Nanobody replacements against an OmpR family response regulator

The target is a DNA-binding response regulator of the OmpR family from Hyphomicrobiales, possibly a single domain of it: MPNTLQNLNILIVEDEVITAMDVAATVEYAGGTVLGPCNSVQDALDLIEHNTIHAAILDVNLRDGDVWPLLERLRAHGIFVIVYSSAGLPKEMTKRHPGLSFFHKPMPHAVLARALINAF

The starting nanobody, numbered sequentially along its chain, is: QVQLQESGGGLVQAGGSLRLSCAASGITISTVVGAWYRQTPGKQRERIAIILTLGSTSYVDSVKGRFTISRDDAKNTMYLQMNSLIPEDTAVYYCNLLNFSVSRNEKFWGRGTQVTVSS

Folding the sequences together gives this model.
Amino acid sequence: MPNTLQNLNILIVEDEVITAMDVAATVEYAGGTVLGPCNSVQDALDLIEHNTIHAAILDVNLRDGDVWPLLERLRAHGIFVIVYSSAGLPKEMTKRHPGLSFFHKPMPHAVLARALINAF
Amino acid sequence: QVQLQESGGGLVQAGGSLRLSCAASGITISTVVGAWYRQTPGKQRERIAIILTLGSTSYVDSVKGRFTISRDDAKNTMYLQMNSLIPEDTAVYYCNLLNFSVSRNEKFWGRGTQVTVSS
């Protein structure tokens, strides 16, 4: 079996519909299972509670709350996290997570899939 | 100074069973993601089973129902129970630990153990 996302469940948290759909399609094309995409912190928390999640792609620009506690919860549970956002990382977040996988929008979404594959 | 020590491989008849062990030192297995990979000559390494820190497991379709990943936190050891083995399961099996909770993601590999399934 080639390097793929098979048997990995990938949570996508993104509120821009076209971006969410394209990232989801890219993950699925690489063999991964997409949870969501969802556009809110609360929906993400619900998915985390009811599903097995191996990795997540998070946008920091969410309408219903601060994504950073969500990121910290995911990392504490051993979930690999990519932040994919047009917003810069706050200085405090860079200090707390100096090796955080961050990709600034826009980017070819195959880069995100490759980052997921390489982590595993 | 993380060390992974694999055991339990060998030659087995088709339809038989083996249990692979991966004893870890220098890292607490319950705080990391565990996985088993296998590789046949000339092919890419395949991830076949994962166990998450909270104990959830997942498998590729070719081993689902026949293989079980587990761990014993008291012994700091991860296992792969392999049942109903077929010749296509012949491969080098690698244990793998992934620590995504540190600032640099850490990945550790065993040296591999050969499993040979004869007809």

All structures and outcomes here are computed predictions, and none has been tested by experiment.

The first candidate changes the binder's CDR3 with Phe100 to Ser and Val102 to Trp, and predicted binding falls far below that of the starting design. Originally Phe100 lies against the target's Gly78, Ile79, Phe80, Ala119 and Phe120, while the Val102 backbone hydrogen-bonds to target Arg75. The variant cannot be placed reliably, so any reason is an inference: serine may leave a hydrophobic patch uncovered, or tryptophan may be too bulky. Neither is kept.

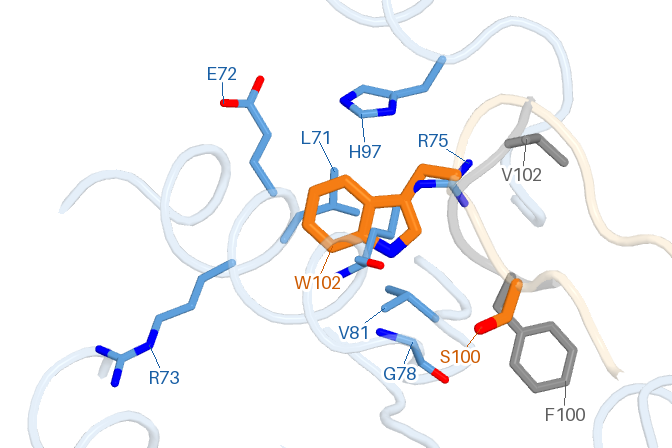
Phe100 to Ser and Val102 to Trp, laid onto the earlier pose near target Arg75 and Gly78, with old side chains gray, new ones orange and target residues blue. Throughout, dashed lines are the polar contacts of just the one model drawn; the text follows the consensus of the predictions, so the two can differ.

Next come Leu52 to Ile in CDR2 and Leu98 to Ile in CDR3, which together help predicted binding. Leu52 rests on the target's His54, and isoleucine reaches Thr52 as well. Position 98 meets the target's Phe120 either way, and binder Ser58 loses its hydrogen bond to His54. Branching closer to the backbone may fit these surfaces better, though the credit cannot be divided. This becomes the working design.

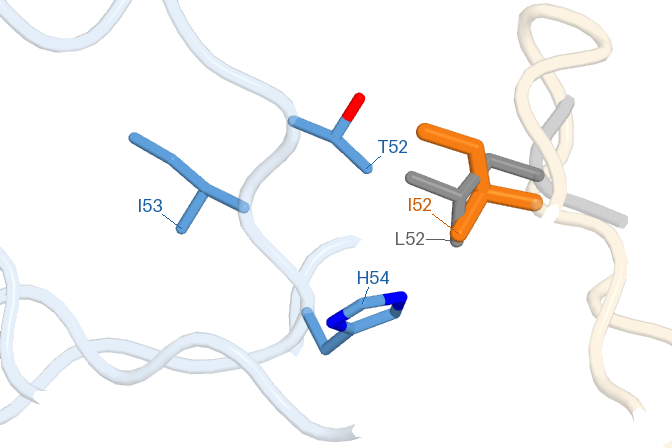
Leu52 to Ile beside target Thr52, Ile53 and His54.

According to the prediction, Ser58 to Thr in CDR2 binds better than the working design. Serine hydrogen-bonds to the backbone of the target's Asn7. Threonine keeps that bond, restores the one to target His54 and also leans against that histidine. Its extra methyl probably adds packing while steadying the hydroxyl. Thr58 is carried forward.

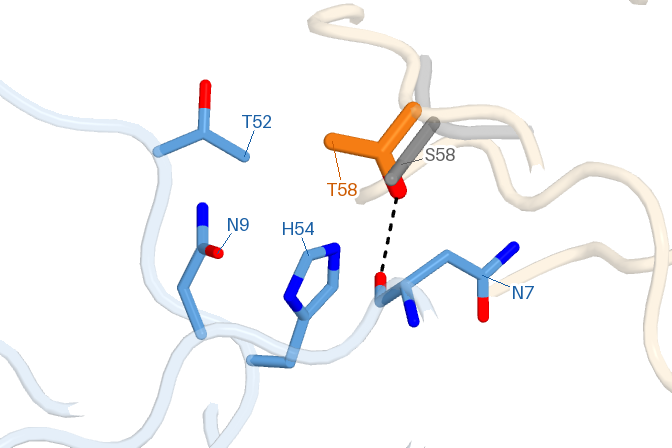
Ser58 to Thr among target Asn7, Asn9, Thr52 and His54.

With Ser103 to Thr in CDR3, the binder roughly matches the working design in predicted binding. Both residues sit against the target's Pro98, and the threonine variant also shows a main-chain hydrogen bond to target Gly99. That bond needs no particular side chain, and the methyl seems to offer little here. Ser103 stays.

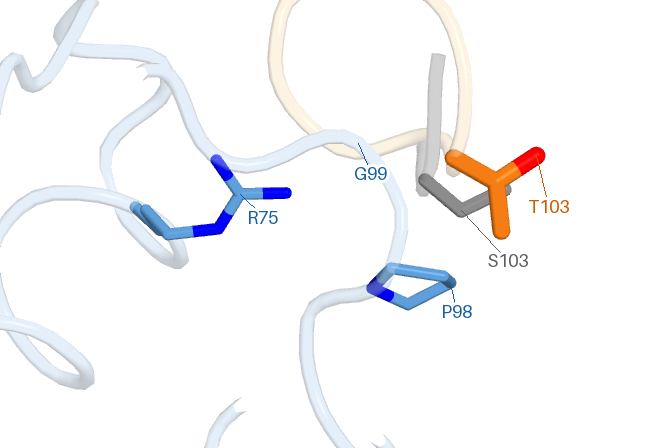
Ser103 to Thr near target Arg75, Pro98 and Gly99.

For Ser56 to Gly in CDR2 and Val102 to Ala in CDR3, the computed result is a gain. Both contacts actually thin out: Gly56 only grazes the target's Thr52, where serine rested, and Ala102 brushes target Arg75 without the earlier backbone hydrogen bond. Framework Tyr37 picks up the target's Pro2. The contacts do not readily explain the gain, though smaller residues might let the loops settle. Both replacements enter the working design.

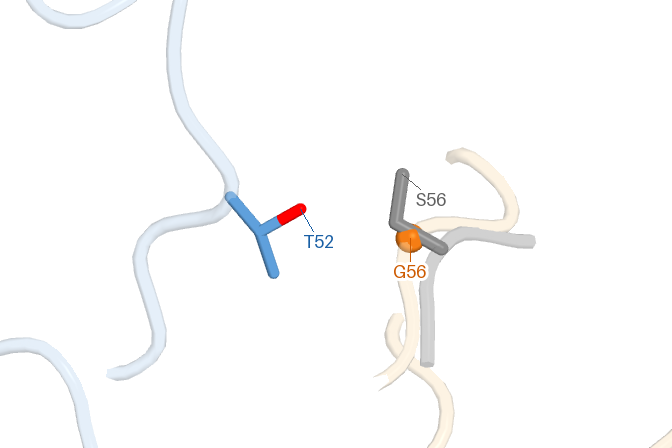
Ser56 to Gly next to target Thr52.

Now take Thr58 to Ile with Ser103 to Asn, a pair that badly hurts predicted binding. Isoleucine still contacts the target's Asn7 and His54 but has no hydroxyl, and the hydrogen bonds to both disappear. Asn103 hardly reaches target Pro98 and lacks the main-chain bond to Gly99 that Ser103 makes in the working design. Framework Arg47 also loses its bond to the target's Thr4 backbone. Lost polar contacts are a plausible cause, and both replacements are dropped.

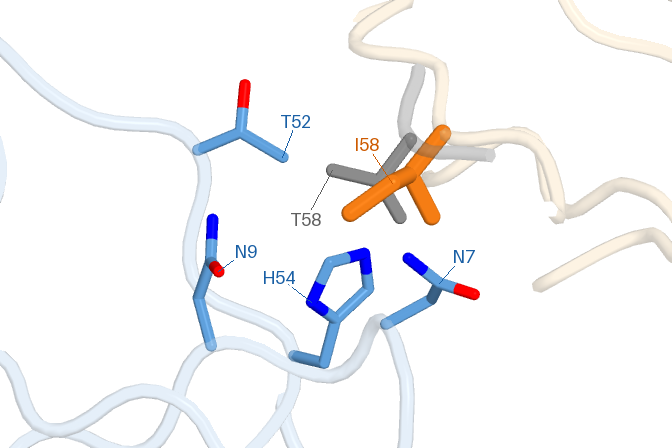
Thr58 to Ile among target Asn7, Asn9, Thr52 and His54.

Phe100 to Glu with Ser101 to Glu is predicted to bind far worse than the working design. Glu100 gains a backbone hydrogen bond to the target's Arg75, but retains only Phe80 of the patch that phenylalanine covers. Glu101 gives up serine's bond to the Arg75 backbone, and binder Thr53 loses its bond to target His77. Putting charge on a largely nonpolar surface is probably costly, even with an arginine nearby. The pair is discarded.

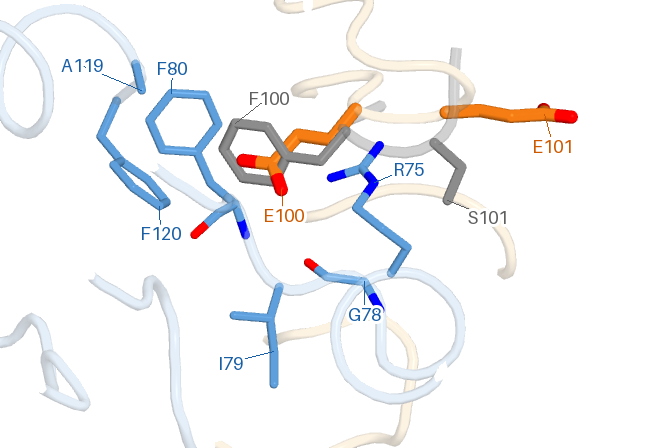
Phe100 to Glu and Ser101 to Glu near target Arg75, Phe80 and Phe120.

With Ile98 to Leu and Phe100 to Met in place, predicted binding falls below that of the working design. Leu98 still meets the target's Phe120. Methionine covers much of the old patch but misses target Ile79, and further along CDR3, Ser103 and Asn105 lose their respective contacts with target Gly99 and Phe80. A flexible chain may support this loop less well than a flat ring. Neither replacement is kept.

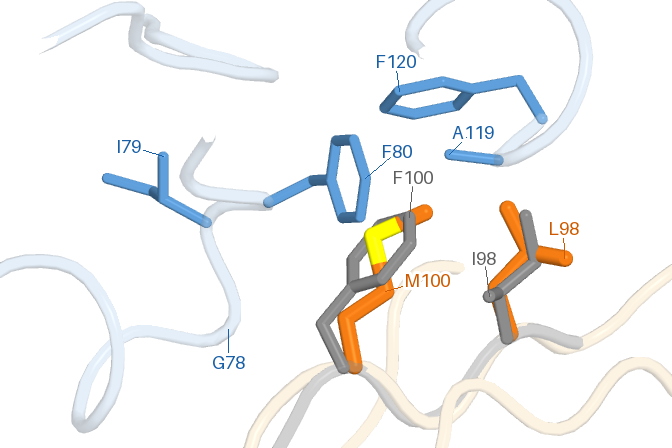
Ile98 to Leu and Phe100 to Met by target Ile79, Phe80 and Phe120.

The candidate with Ile52 to Leu and Gly56 to Asp shows a loss in computed binding. Leu52 keeps the target's His54 but lets go of Thr52, which Asp56 now contacts and hydrogen-bonds, and binder Ile50 parts from target Phe120. The new bond evidently does not compensate, perhaps because a carboxylate is costly to strip of water. The working design stands.

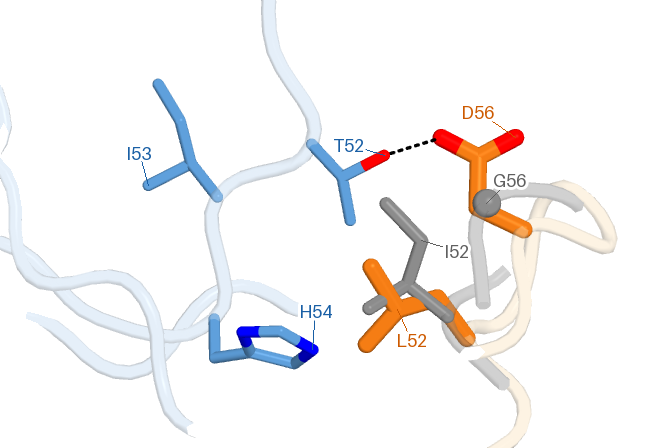
Ile52 to Leu and Gly56 to Asp beside target Thr52, Ile53 and His54.

Consider Phe100 to Met together with Ala102 to Gly, which weakens predicted binding. Methionine here misses both Ile79 and Ala119 of the target. Glycine, like alanine, is only in glancing contact, and Ser103 again loses its main-chain bond to target Gly99. Two unfavorable candidates now share Met100, which points toward the missing ring without isolating it. Both replacements are set aside.

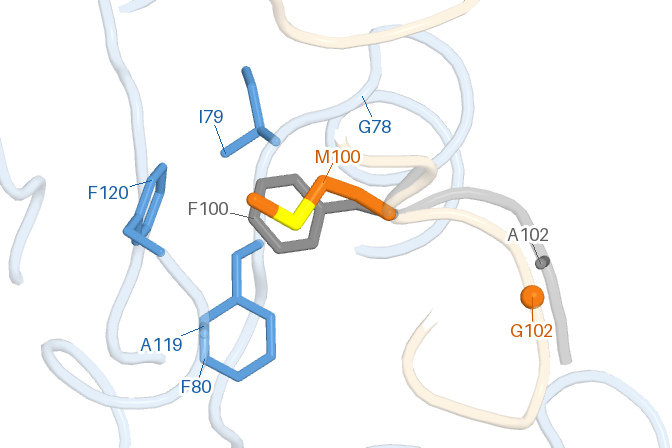
Phe100 to Met and Ala102 to Gly, with target Gly78, Ile79, Phe80, Ala119 and Phe120.

According to the prediction, Ile52 to Leu with Ile98 to Leu binds worse than the working design. The leucines reach the same target residues as the isoleucines, Thr52 and His54 from position 52 and Phe120 from position 98. Elsewhere, binder Tyr37 cedes target Pro2 to Gln44, and Ile50 leaves Phe120. This reversal supports the earlier preference for the isoleucine pair, presumably a matter of shape, and both isoleucines stay.

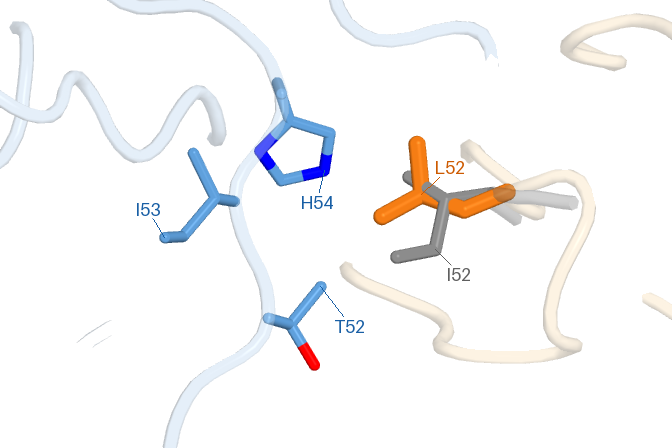
Ile52 to Leu against target Thr52, Ile53 and His54.

Carrying Tyr59 to Asp in CDR2 and Phe100 to Tyr, the binder falls far short of the working design in predicted binding. Tyr100 hydrogen-bonds to the target's Ala119 backbone but loses Ile79. Tyr59 only skims target Asn7, yet with aspartate there that contact goes, as do the bonds from binder Arg47 and Thr58 to Asn7. The damage could arise at either site, so tyrosine at 100 is not judged by itself. Neither is adopted.

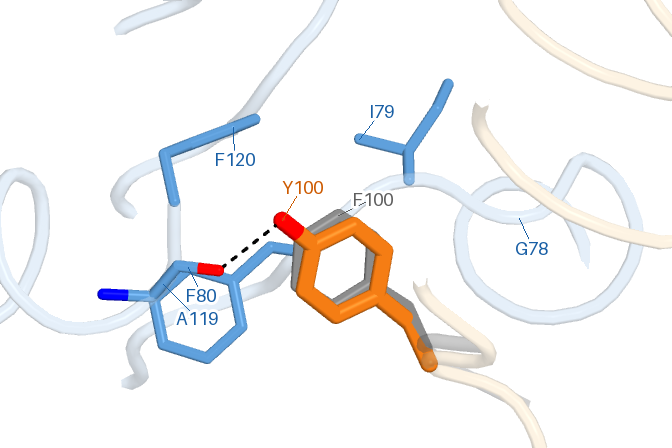
Phe100 to Tyr among target Gly78, Ile79, Phe80, Ala119 and Phe120.

For Thr53 to Ile in CDR2, the computed result is about even with the working design. A hydrogen bond to the backbone of the target's His77 gives way to nonpolar contact with the same residue, while binder Phe100 and Ser103 slip from target Ile79 and Gly99, respectively. Packing seems able to stand in for the bond here. Thr53 is retained.

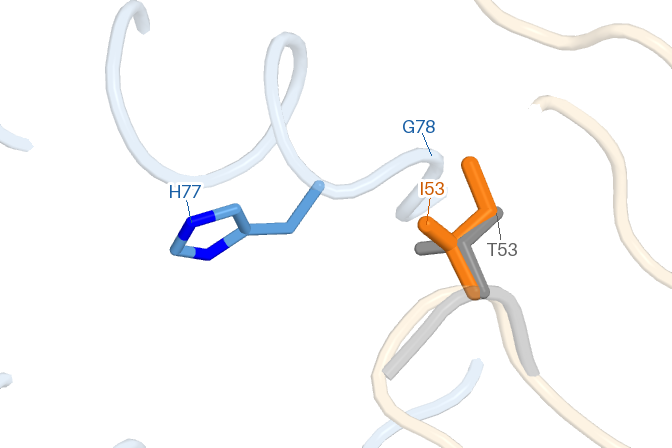
Thr53 to Ile near target His77 and Gly78.

Turn to Val33 to Met in CDR1 and Arg104 to Lys in CDR3, which improve predicted binding. Valine scarcely reaches the target's Gly78, whereas the longer methionine extends to His54 and Phe120. The binder's neighboring contacts rearrange: Ile50 shifts from Phe120 to target Asn7, Ile52 leaves His54, and Thr58 takes over a bond to Asn7 from Arg47. Position 104 has no lasting target contact before or after, so methionine is the likelier contributor, though it is not tested alone. Both join the working design.

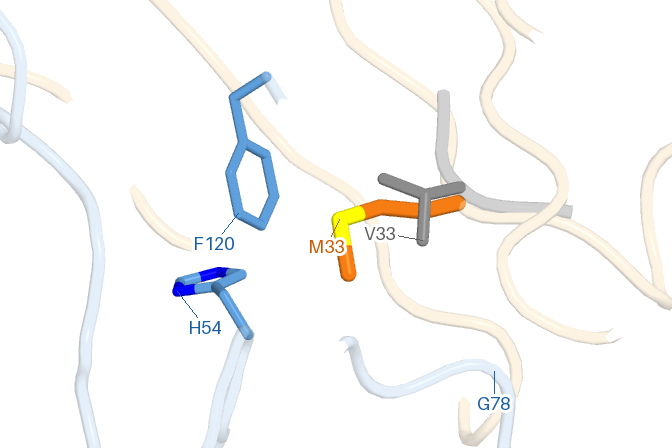
Val33 to Met with target His54, Gly78 and Phe120.

Leu54 to Ser in CDR2 is predicted to bind about as well as the working design. Leucine lies against the target's His77, and serine makes no persistent contact at all. That a hydrophobic contact can vanish so cheaply suggests it is peripheral. Leu54 remains.

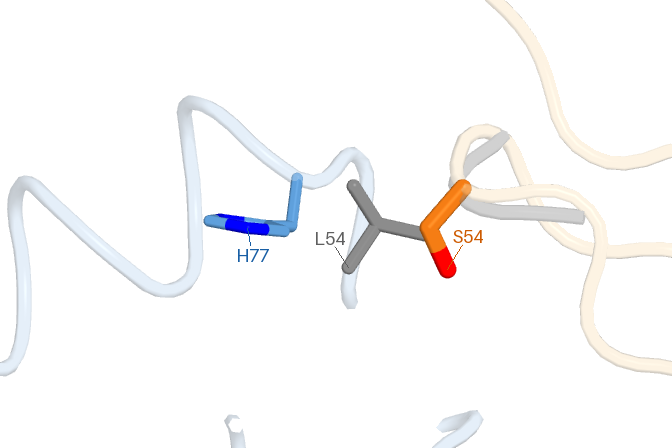
Leu54 to Ser beside target His77.

With Thr58 to Ser, the binder underperforms the working design in the prediction. Threonine hydrogen-bonds to the target's Asn7 and His54 and nestles against Thr52 and His54, while serine manages only a bond to the Asn7 backbone. Binder Tyr59 loses its backbone bond to Asn7 too, and bonds regained by Arg47 and Ala102 do not make up the difference. The methyl again appears to matter, and Thr58 stays.

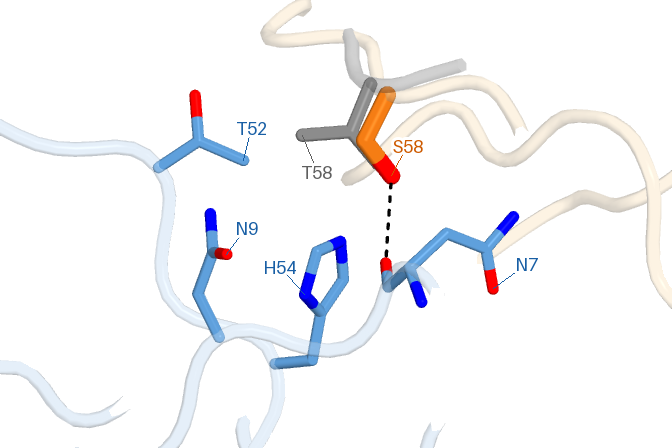
Thr58 to Ser among target Asn7, Asn9, Thr52 and His54.

For Leu54 to Asn with Asn105 to Glu, the outcome is a loss in predicted binding. Asn54 leaves the target's His77 and just brushes Asn51, while Glu105 abandons the contact asparagine makes with target Phe80. New hydrogen bonds elsewhere do not rescue the candidate. Since serine at 54 is tolerated, suspicion falls more on a charge beside Phe80, though asparagine at 54 may carry its own cost. Both are dropped.

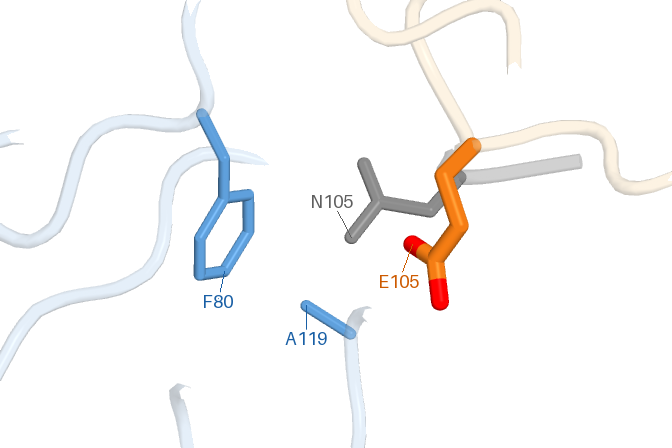
Asn105 to Glu near target Phe80 and Ala119.

Now for Ile52 to Tyr with Phe100 to Lys, which sharply reduces predicted binding. In the working design these positions contact the target's Thr52 and the patch around Phe80, respectively, but the variant finds no dependable position on the target. A large ring may crowd CDR2, and lysine would bring charge to a hydrophobic surface, though both ideas are conjecture. Neither is kept.

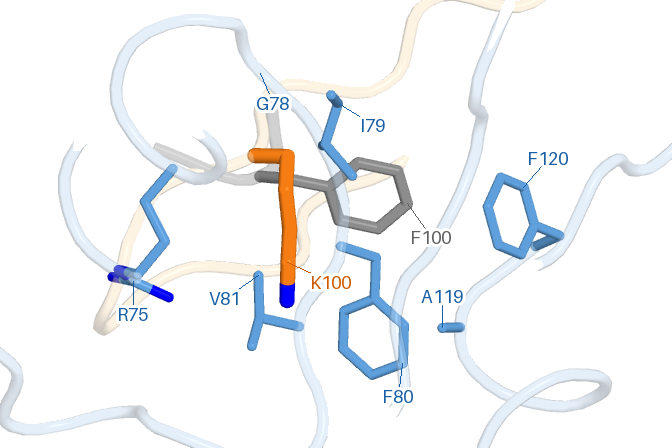
Phe100 to Lys, laid onto the earlier pose near target Arg75, Ile79, Phe80 and Phe120.

According to the prediction, Ile50 to Val with Tyr59 to Thr, both in CDR2, binds much like the working design. The shorter valine keeps the target's His54 but no longer reaches Asn7, to whose backbone binder Thr58 gains a bond. Thr59 preserves tyrosine's hydrogen bond to Asn7, understandably, since it comes from the binder's main chain. The working design is unchanged.

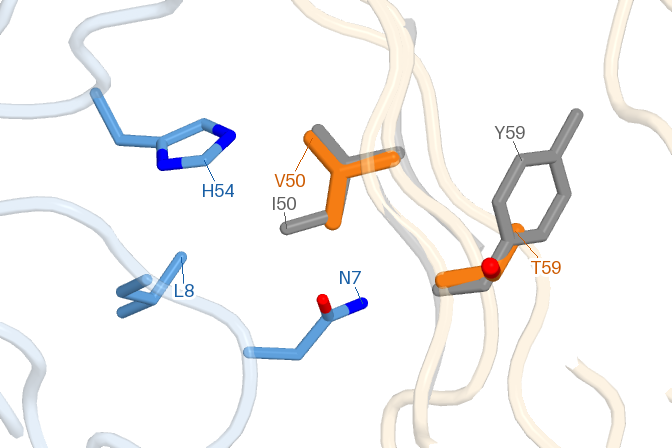
Ile50 to Val and Tyr59 to Thr near target Asn7, Leu8 and His54.

The best design overall carries Met33, Ile52, Gly56, Thr58, Ile98, Ala102 and Lys104. It is predicted to bind far better than the start, with a confidently modelled interface, and its sequence is: QVQLQESGGGLVQAGGSLRLSCAASGITISTVMGAWYRQTPGKQRERIAIIITLGGTTYVDSVKGRFTISRDDAKNTMYLQMNSLIPEDTAVYYCNLINFSASKNEKFWGRGTQVTVSS

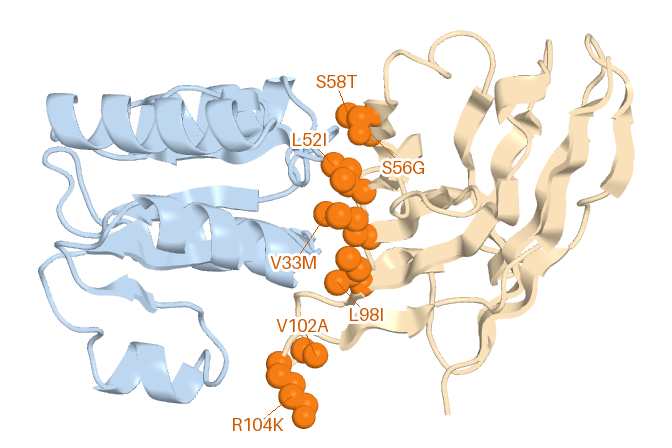
The final complex, with the target pale blue, the binder pale orange and side chains that differ from the start as orange spheres.

The predictions favor a binder that covers the target's nonpolar patch of Gly78, Ile79, Phe80, Ala119 and Phe120 with phenylalanine at position 100. Every candidate that replaces it fares worse, although each also carries a second replacement. Hydrophobic side chains complete that core, with Ile98 against target Phe120 and Met33 spanning Phe120 and His54. At the target's Asn7, Thr52 and His54, the clearest preference is for threonine at 58, which offers both a hydroxyl and a methyl. Isoleucines at 52 and 98 are favored as a pair over leucines, as is the small pair Gly56 and Ala102 over serine and valine.

Around this core, the modelled binder hydrogen-bonds to the target's backbone through Tyr37, Arg47, Thr53, Ser101 and Lys107. There is some latitude at 53, 54 and 103, and for valine at 50 together with threonine at 59. The predictions argue against charge near the Phe80 patch, against losing the hydroxyl or methyl at 58, and, more tentatively, against large rings at 52 or 102 and aspartate at 56 or 59. An added hydrogen bond alone is no assurance of better predicted binding.